The site on the LTXXQ motif protein from Tautonia posed a problem of mixed chemistry: a binder had to cover aliphatic and aromatic side chains on helices while accommodating several arginines and a proline-rich loop.

Target sequence: MWTGMIALTCWAGAALPGPGDAPEGPPWRLPDEALGARMAPILLLSRPDVQHELQMGDEQVASGRGAIVELFARAASLRGRSGADAVASRREVDDSARRWLGENLTAEQLGRLGQIELQWEGAAALLSRPTIAASLGLTDEQRSRLSESLSRPPAPGEGPVDAHRRRHRDAASILTEDQRLRWLAMLGPPFEPGAARAAEAVASGG

Starting nanobody: EVQLVESGGGVVQPGGSLRLSCVASRILTDDSYMAWYRQTPGNQRDWLATIMAGDLTAYADSVKGRFTVSRDNAKNTVYLQMNSLRPEDTALYYCRDYDYDYWGQGTLVTVSS

Modelled complex:
């Protein structure tokens, strides 16, 4: 019996981070980055499954919901606008979101939220985050292959969840075994969307 | 591909009410981000309201207190209840699915005395 080896082998070969949504069920979803990419961490806190995963207390949840509502409204009202005033206003929203997170979450909660955000960005983070690429020691050839995979248009019938899973599988095949293990460690434990609802259903079913 | 079909638009007097519906071709869950926008001729689409995970809602200042966004996931439908309508609310109203970044075709609301 080799529990650690089985889990690692499954991840390295076929396992997908964030496996909560099956191909037939609701897609794997996190807040759309187009709304204000710099706000993704605080917007994730609107999700009951994230609140549950972070073990947020009731007062943290209530305070976070208030902050999210205000910041979302400001960001959404700025969407599509340009010019120096719009850039400055968006920066103020980003700064306010970062400040709230630092003042209201514990270091453990912030760390886990960061892992969830990283799992949401997925394989794209290997190119978009220079510190990750450097930490893994990605070669120019690996970066080129990753860029090709990320640029590939979706196949007919391929939704965003399927594309996300395909890009992850491609990345796993491009990385060396050592790089994959370090990438897995950065991602942290898979986040299972809907865990709060599933836990509630089990608790009430008895 | 996601399709969104808005309905419920029409002509109404100032102070009146309308309820817009947006039916999605995909399964909506409590984690789905769905929004309402409106557009007048020659202008960009203005954000009005969003329903987020955990049924958290946010509203633009221009409609806060008058409009309410809600959803019924069993029907894959998002609603916009519009009360105390004003002539300046006259617009084409769009539903948006943030998760897939799709838009509906719009439903026209005319508020005239």
């Amino acid at each position: 019996m080799w529990t650690g080896m089985i889990a690692l082998t499954c991840w390295a070969g076929a396992a997908l981070p964030g496996p909560g949504d099956a191909p037939e069920g609701p897609p794997w979803r996190l807040p759309d980055e187009a709304l204000g990419a710099r706000m993704a961490p605080i917007l994730l806190l609107s999700r009951p499954d994230v609140q549950h995963e972070l073990q947020m207390g009731d007062e943290q949840v209530a305070s976070g919901r208030g902050a999210i509502v205000e910041l979302f409204a400001r960001a959404a009202s700025l969407r599509g606008r340009s010019g120096a005033d719009a850039v400055a206003s968006r920066r103020e929203v980003d700064d306010s979101a970062r400040r709230w997170l630092g003042e209201n979450l514990t270091a453990e909660q912030l760390g886990r939220l960061g892992q969830i955000e990283l799992q949401w960005e997925g394989a794209a983070a290997l190119l978009s985050r220079p510190t990750i690429a450097a930490s893994l020691g990605l070669t120019d050839e690996q970066r080129s292959r990753l860029s090709e995979s990320l640029s590939r248009p979706p196949a007919p019938g391929e939704g965003p969840v399927d594309a996300h899973r395909r890009r992850h599988r491609d990345a796993a095949s491009i990385l060396t075994e050592d790089q994959r293990l370090r990438w897995l460690a950065m991602l942290g434990p898979p986040f299972e969307p809907g865990a709060a609802r599933a836990a509630e259903a089990v608790a009430s079913g008895g | 591909e996601v399709q969104l079909v808005e309905s419920g638009g029409g002509v109404v007097q100032p102070g009146g009410s309308l309820r817009l519906s947006c039916v999605a071709s995909r399964i909506l869950t409590d984690d789905s981000y769905m929004a309402w926008y409106r557009q007048t001729p020659g202008n960009q689409r203005d954000w009005l309201a969003t329903i987020m995970a955990g049924d958290l809602t946010a509203y633009a200042d221009s409609v806060k207190g008058r409009f309410t966004v809600s959803r019924d996931n069993a029907k894959n439908t998002v609603y916009l209840q519009m009360n105390s309508l004003r002539p300046e609310d006259t617009a084409l109203y769009y539903c948006r699915d943030y998760d897939y970044d799709y838009w509906g075709q719009g439903t026209l609301v005319t508020v005239s005395s």

All structures and binding outcomes here were computed, and none was measured. Numbering is sequential along each chain and follows no antibody scheme. Mutations always refer to the binder, and each variant was built on the running best, initially the starting nanobody.

The first variant, A53G, removed a CDR2 methyl group that rested against target S46 and R47. The mutation amounted to a large downgrade in predicted binding and was dropped. No reliable bound structure emerged, but glycine may have both emptied a small packing site and loosened the loop.

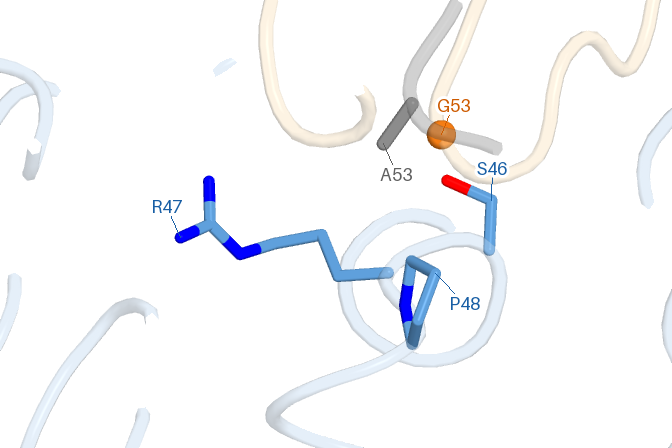
A53G is shown near target S46, R47 and P48, with the old side chain in gray, the new in orange and target residues in blue. Here and below, any dashes link polar atoms that lie close in one sampled model; some don't hold up in repeat predictions, and the text doesn't count them.

T50L enlarged a CDR2 residue that touched target F72. Modelling placed it below the running best. Leucine reached target P31 as well as F72, but binder M52 lost F72 and binder W47 lost target A73. The extra bulk probably disturbed the neighbours' packing.

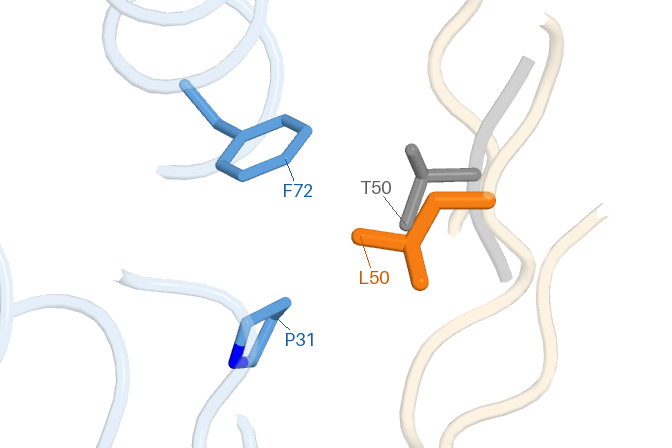
T50L is shown with target P31 and F72.

D31N neutralised a CDR1 aspartate that formed salt bridges with target R47 and R197 but also lay near target D49. Put simply, the binder was predicted to stick more tightly, and this variant became the running best. Asparagine still lay against R47, and binder Y33 gained target F72. Relief from repulsion by D49 may have outweighed the lost salt bridges.

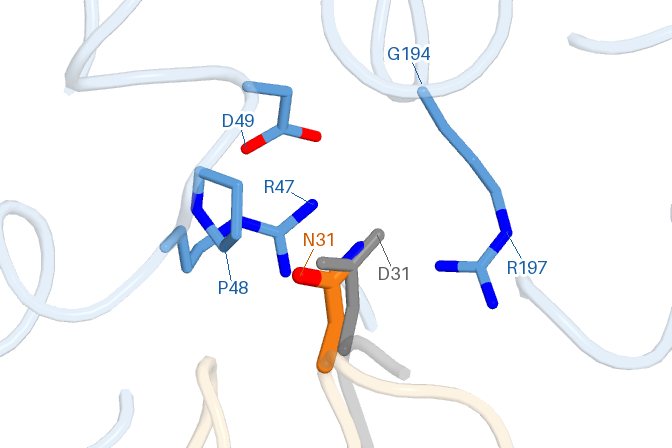
D31N is shown with target R47, D49 and R197.

T50M/Y59W changed two CDR2 residues, the threonine against target F72 and a tyrosine that grazed target A73. This variant was a far weaker predicted binder than the running best. It could not be placed reliably on the target. Crowding at position 50 would fit the T50L result, although the tryptophan could also have been responsible.

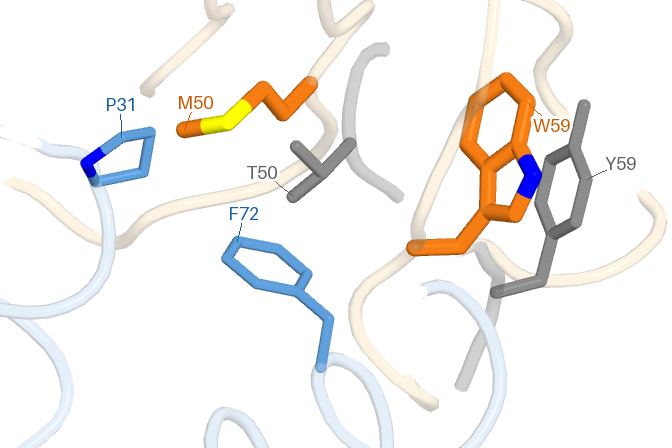
T50M/Y59W is shown with target P31 and F72.

N31D/M52I restored the charge beside target R47 and replaced a CDR2 methionine spanning target I68, V69 and F72. With both applied, binding was expected to weaken greatly. Aspartate recovered its salt bridges and its proximity to target D49, while isoleucine reached only F72. The reversal presumably gave back the earlier gain, and the shorter, branched side chain may have added to the loss.

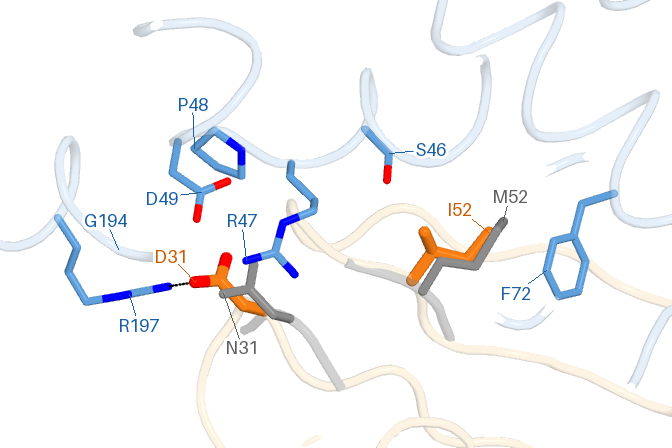
N31D/M52I is shown with target R47, D49, F72 and R197.

L56V shortened a CDR2 leucine lying across target R65, I68 and V69. It represented a large downgrade in modelled binding. Valine touched target S46 and R65 but neither I68 nor V69, suggesting that leucine's length was needed to cover this hydrophobic stretch of helix.

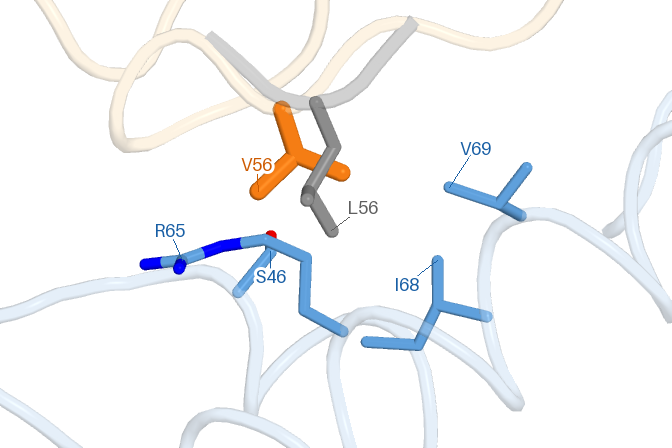
L56V is shown with target S46, R65, I68 and V69.

A53V/D99N enlarged the alanine against target S46 and R47 and neutralised a CDR3 aspartate that brushed target R29. The prediction put the pair above the running best, and both were carried forward with D31N. Valine kept alanine's partners, and asparagine formed a hydrogen bond to the R29 backbone. Binder Y33 traded its hydrogen bonds for packing against target L30 and L43, while binder N31 left R47. Fuller packing by valine or the amide's ability to donate a hydrogen bond could have helped, but neither mutation was tested alone.

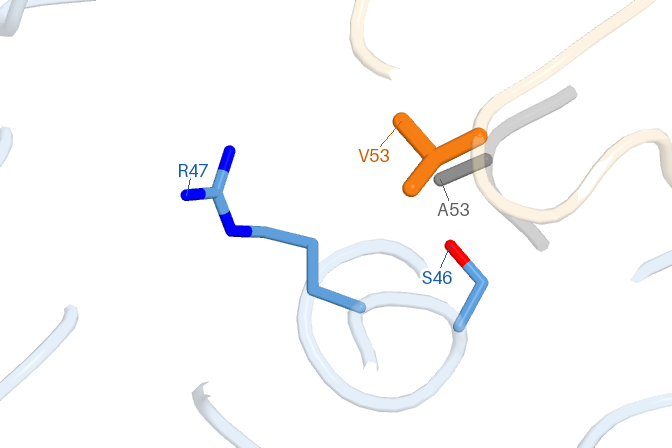
A53V is shown with target S46 and R47.

Y33S removed the CDR1 ring that sat against target L30, P31 and L43. In short, the binder was predicted to hold on far less tightly. Serine made no lasting contact with the target, probably because it was too small to bridge these nonpolar residues of loop and helix.

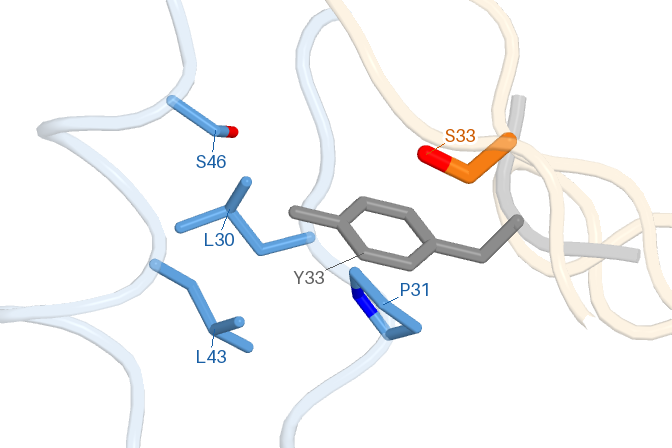
Y33S is shown with target L30, P31, L43 and S46.

N31D was then tried alone, at a position that by now leaned on target W28. The variant was about as effective a predicted binder as the running best, which kept N31. Aspartate retained W28 and formed a salt bridge with target R47, this time without approaching target D49. That difference may explain why the charge was tolerated here.

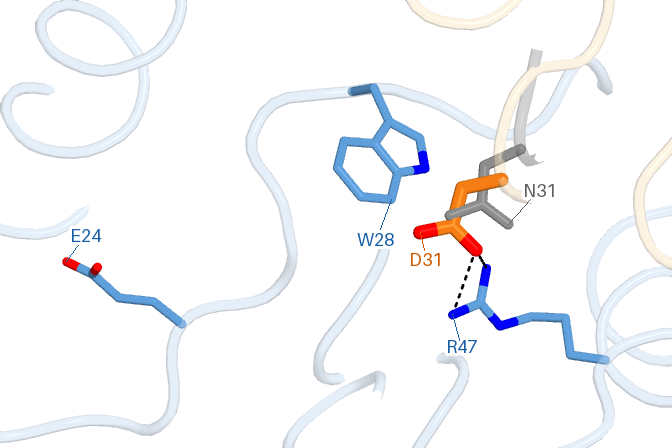
N31D is shown with target E24, W28 and R47.

M52W put an indole in place of the methionine touching target F72. With this mutation, the hold on the target was expected to weaken sharply. No dependable complex was obtained, so contacts could not explain the loss. A rigid double ring may not have fitted where a flexible chain did.

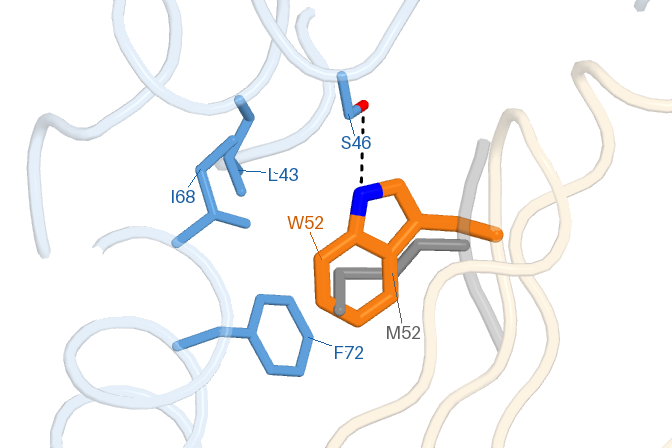
M52W is shown with target L43, S46, I68 and F72.

M52W/L56W combined that substitution beside target F72 with replacement of the leucine on target R65, I68 and V69. The pair counted as a severe downgrade to predicted binding. The bound arrangement was again uncertain, and because M52W had done comparable harm alone, little could be learned about L56W.

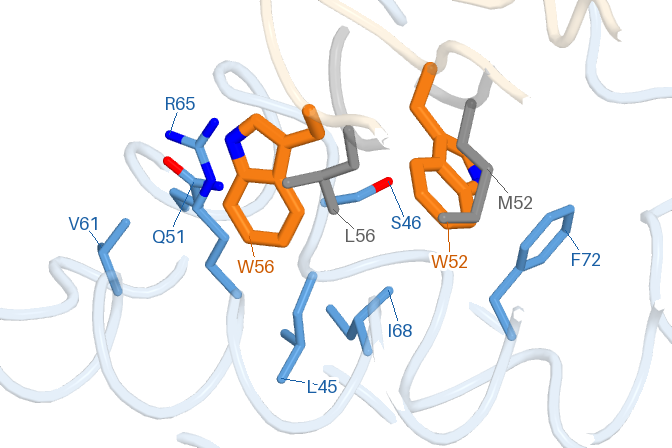
M52W/L56W is shown with target S46, R65, I68 and F72.

S32E added a charge at a CDR1 position with no stable target contact. The calculation placed it roughly level with the running best, and it was not kept. Glutamate found no partner either, which probably explains the indifference, despite small shifts in contacts elsewhere.

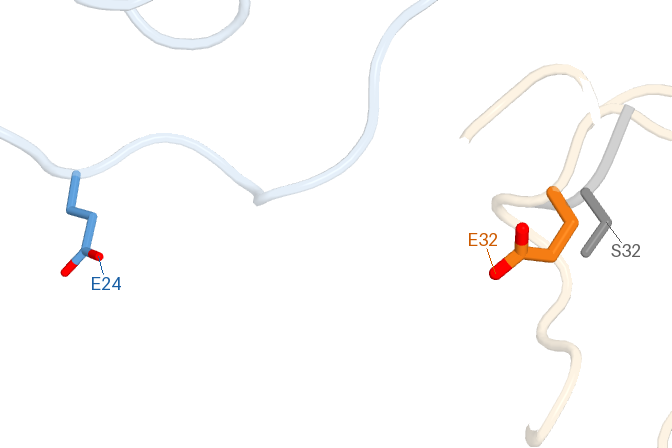
S32E is shown with target E24.

Y98S/D101P altered two CDR3 residues, a tyrosine nestled against target P31, A34 and F72 and an aspartate that skimmed target R29. Put plainly, the binder was predicted to stick less tightly. Both new residues made only glancing contact with R29. Loss of the aromatic packing was a likely cause, though proline might also have constrained the loop.

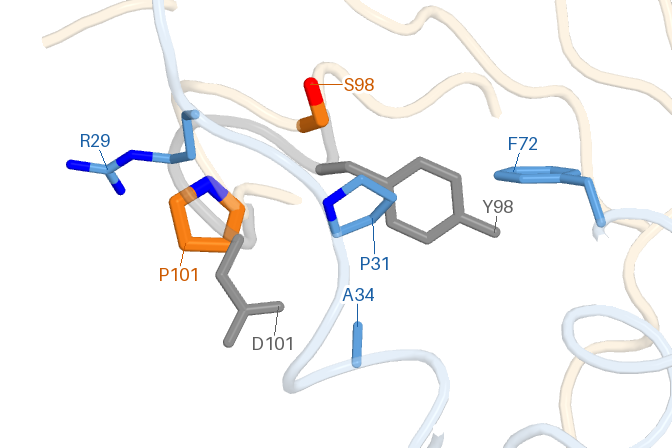
Y98S/D101P is shown with target R29, P31, A34 and F72.

T50M/Y100F lengthened the residue against target F72 and took the hydroxyl from a CDR3 tyrosine that had no persistent partner. Relative to the running best, it was modelled as a much weaker binder. No trustworthy binding geometry was found. T50M was the likelier culprit, since every variant that enlarged position 50 had lost ground, but it was not isolated.

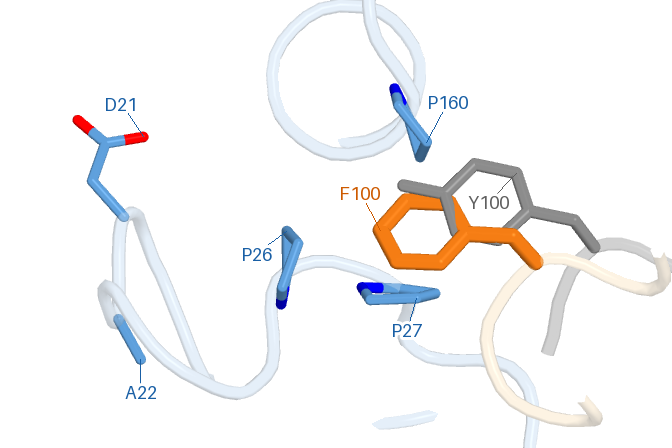
Y100F is shown with target P26, P27 and P160.

V53L/Y98F extended the valine on target S46 and R47 and removed the hydroxyl from the tyrosine on target P31, A34 and F72. Once these were applied, binding was expected to fall steeply. Leucine kept both partners, but phenylalanine lost P31, and binder N99 lost its hydrogen bond to target R29. Either mutation could have shifted CDR3, and these modest changes did not fully explain so large a drop.

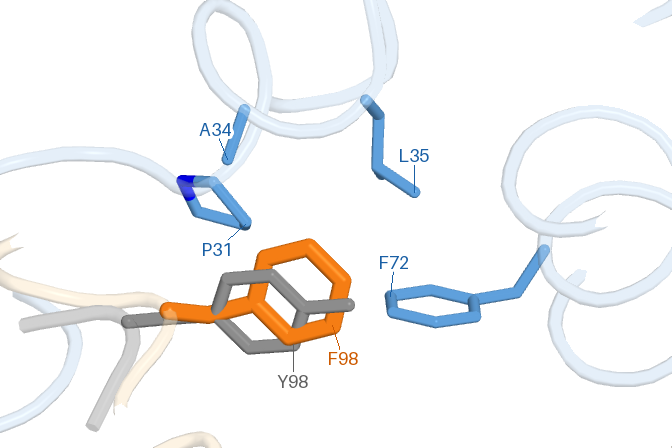
Y98F is shown with target P31, A34, L35 and F72.

R96S removed a CDR3 positive charge close to target R79. It was an essentially neutral mutation for predicted binding and was not carried forward. Serine formed a hydrogen bond with R79, and new polar contacts appeared elsewhere, but binder W47 lost target F72. The gains and losses may have cancelled.

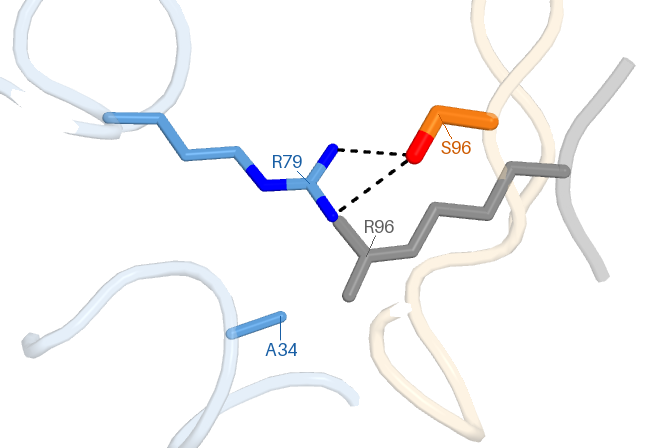
R96S is shown with target A34 and R79.

N99W replaced the CDR3 amide bonded to the backbone of target R29. Modelling ranked it below the running best. Tryptophan lay against target P19, G25 and P27, while the hydrogen bond disappeared and binder Y33 lost target L43. Packing on this possibly mobile loop apparently did not make up for those losses.

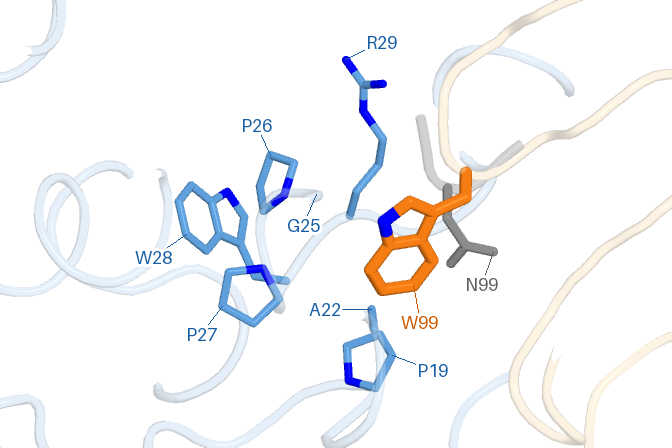
N99W is shown with target P19, G25, P27 and R29.

N31S/V53I shortened the asparagine against target W28 and enlarged the valine against target S46 and R47. In simple terms, the binder was expected to grip less tightly. Serine exchanged W28 for a hydrogen bond to R47, isoleucine kept valine's partners, and binder Q44 lost target G80. Overfilling position 53 would agree with the leucine variant, but both came with a second mutation.

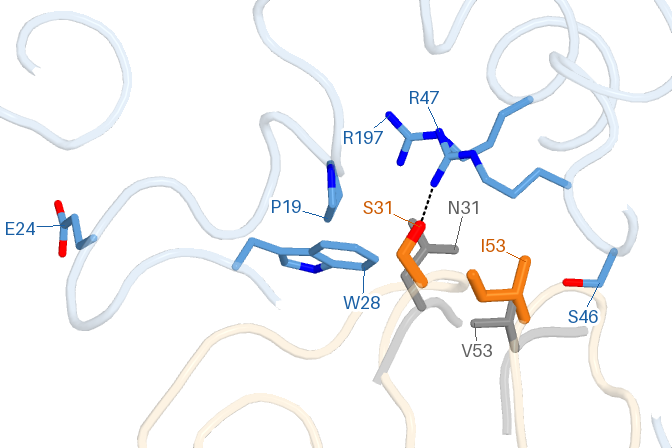
N31S/V53I is shown with target W28, S46 and R47.

The best design overall was D31N/A53V/D99N. It was predicted to bind far better than the starting nanobody, and its interface was modelled with confidence.

Final sequence: EVQLVESGGGVVQPGGSLRLSCVASRILTDNSYMAWYRQTPGNQRDWLATIMVGDLTAYADSVKGRFTVSRDNAKNTVYLQMNSLRPEDTALYYCRDYNYDYWGQGTLVTVSS

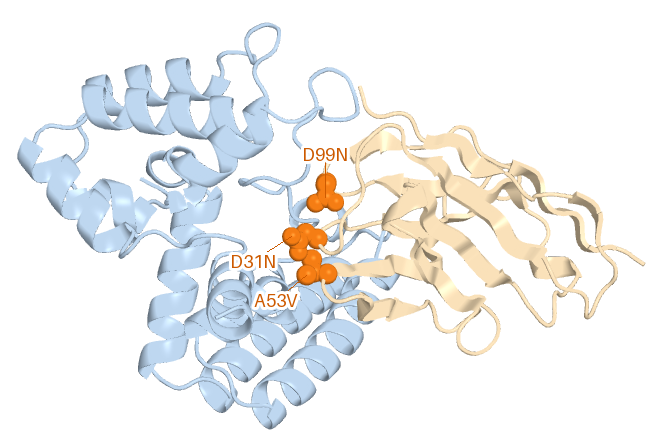
The final complex is shown with the target in pale blue, the binder in pale orange and the D31N/A53V/D99N side chains as orange spheres.

The predictions favoured a binder that covered target F72 and its helix with closely fitted side chains. Binder W47, T50, M52, A58 and Y98 surrounded F72, with a small residue preferred at 50 and flexible methionine at 52, while leucine at 56 reached target I68 and V69. Tyrosines at binder positions 33 and 98 covered the region around target P31, with the cleaner evidence at 33. At the edges, the favoured combination was valine at 53 against target S46 and R47, asparagine at 99 for the target R29 backbone, and neutral asparagine at 31, where charge seemed to matter only near target D49.

The changes to avoid, by these predictions, were shrinking binder positions 33 or 56, glycine at 53, extra bulk at 50 and tryptophan at 52 or 99. Paired mutations also argued, less firmly, against replacing Y98 or going beyond valine at 53. An added salt bridge or hydrogen bond did not reliably improve modelled binding, and keeping the hydrophobic fit intact appeared to matter more.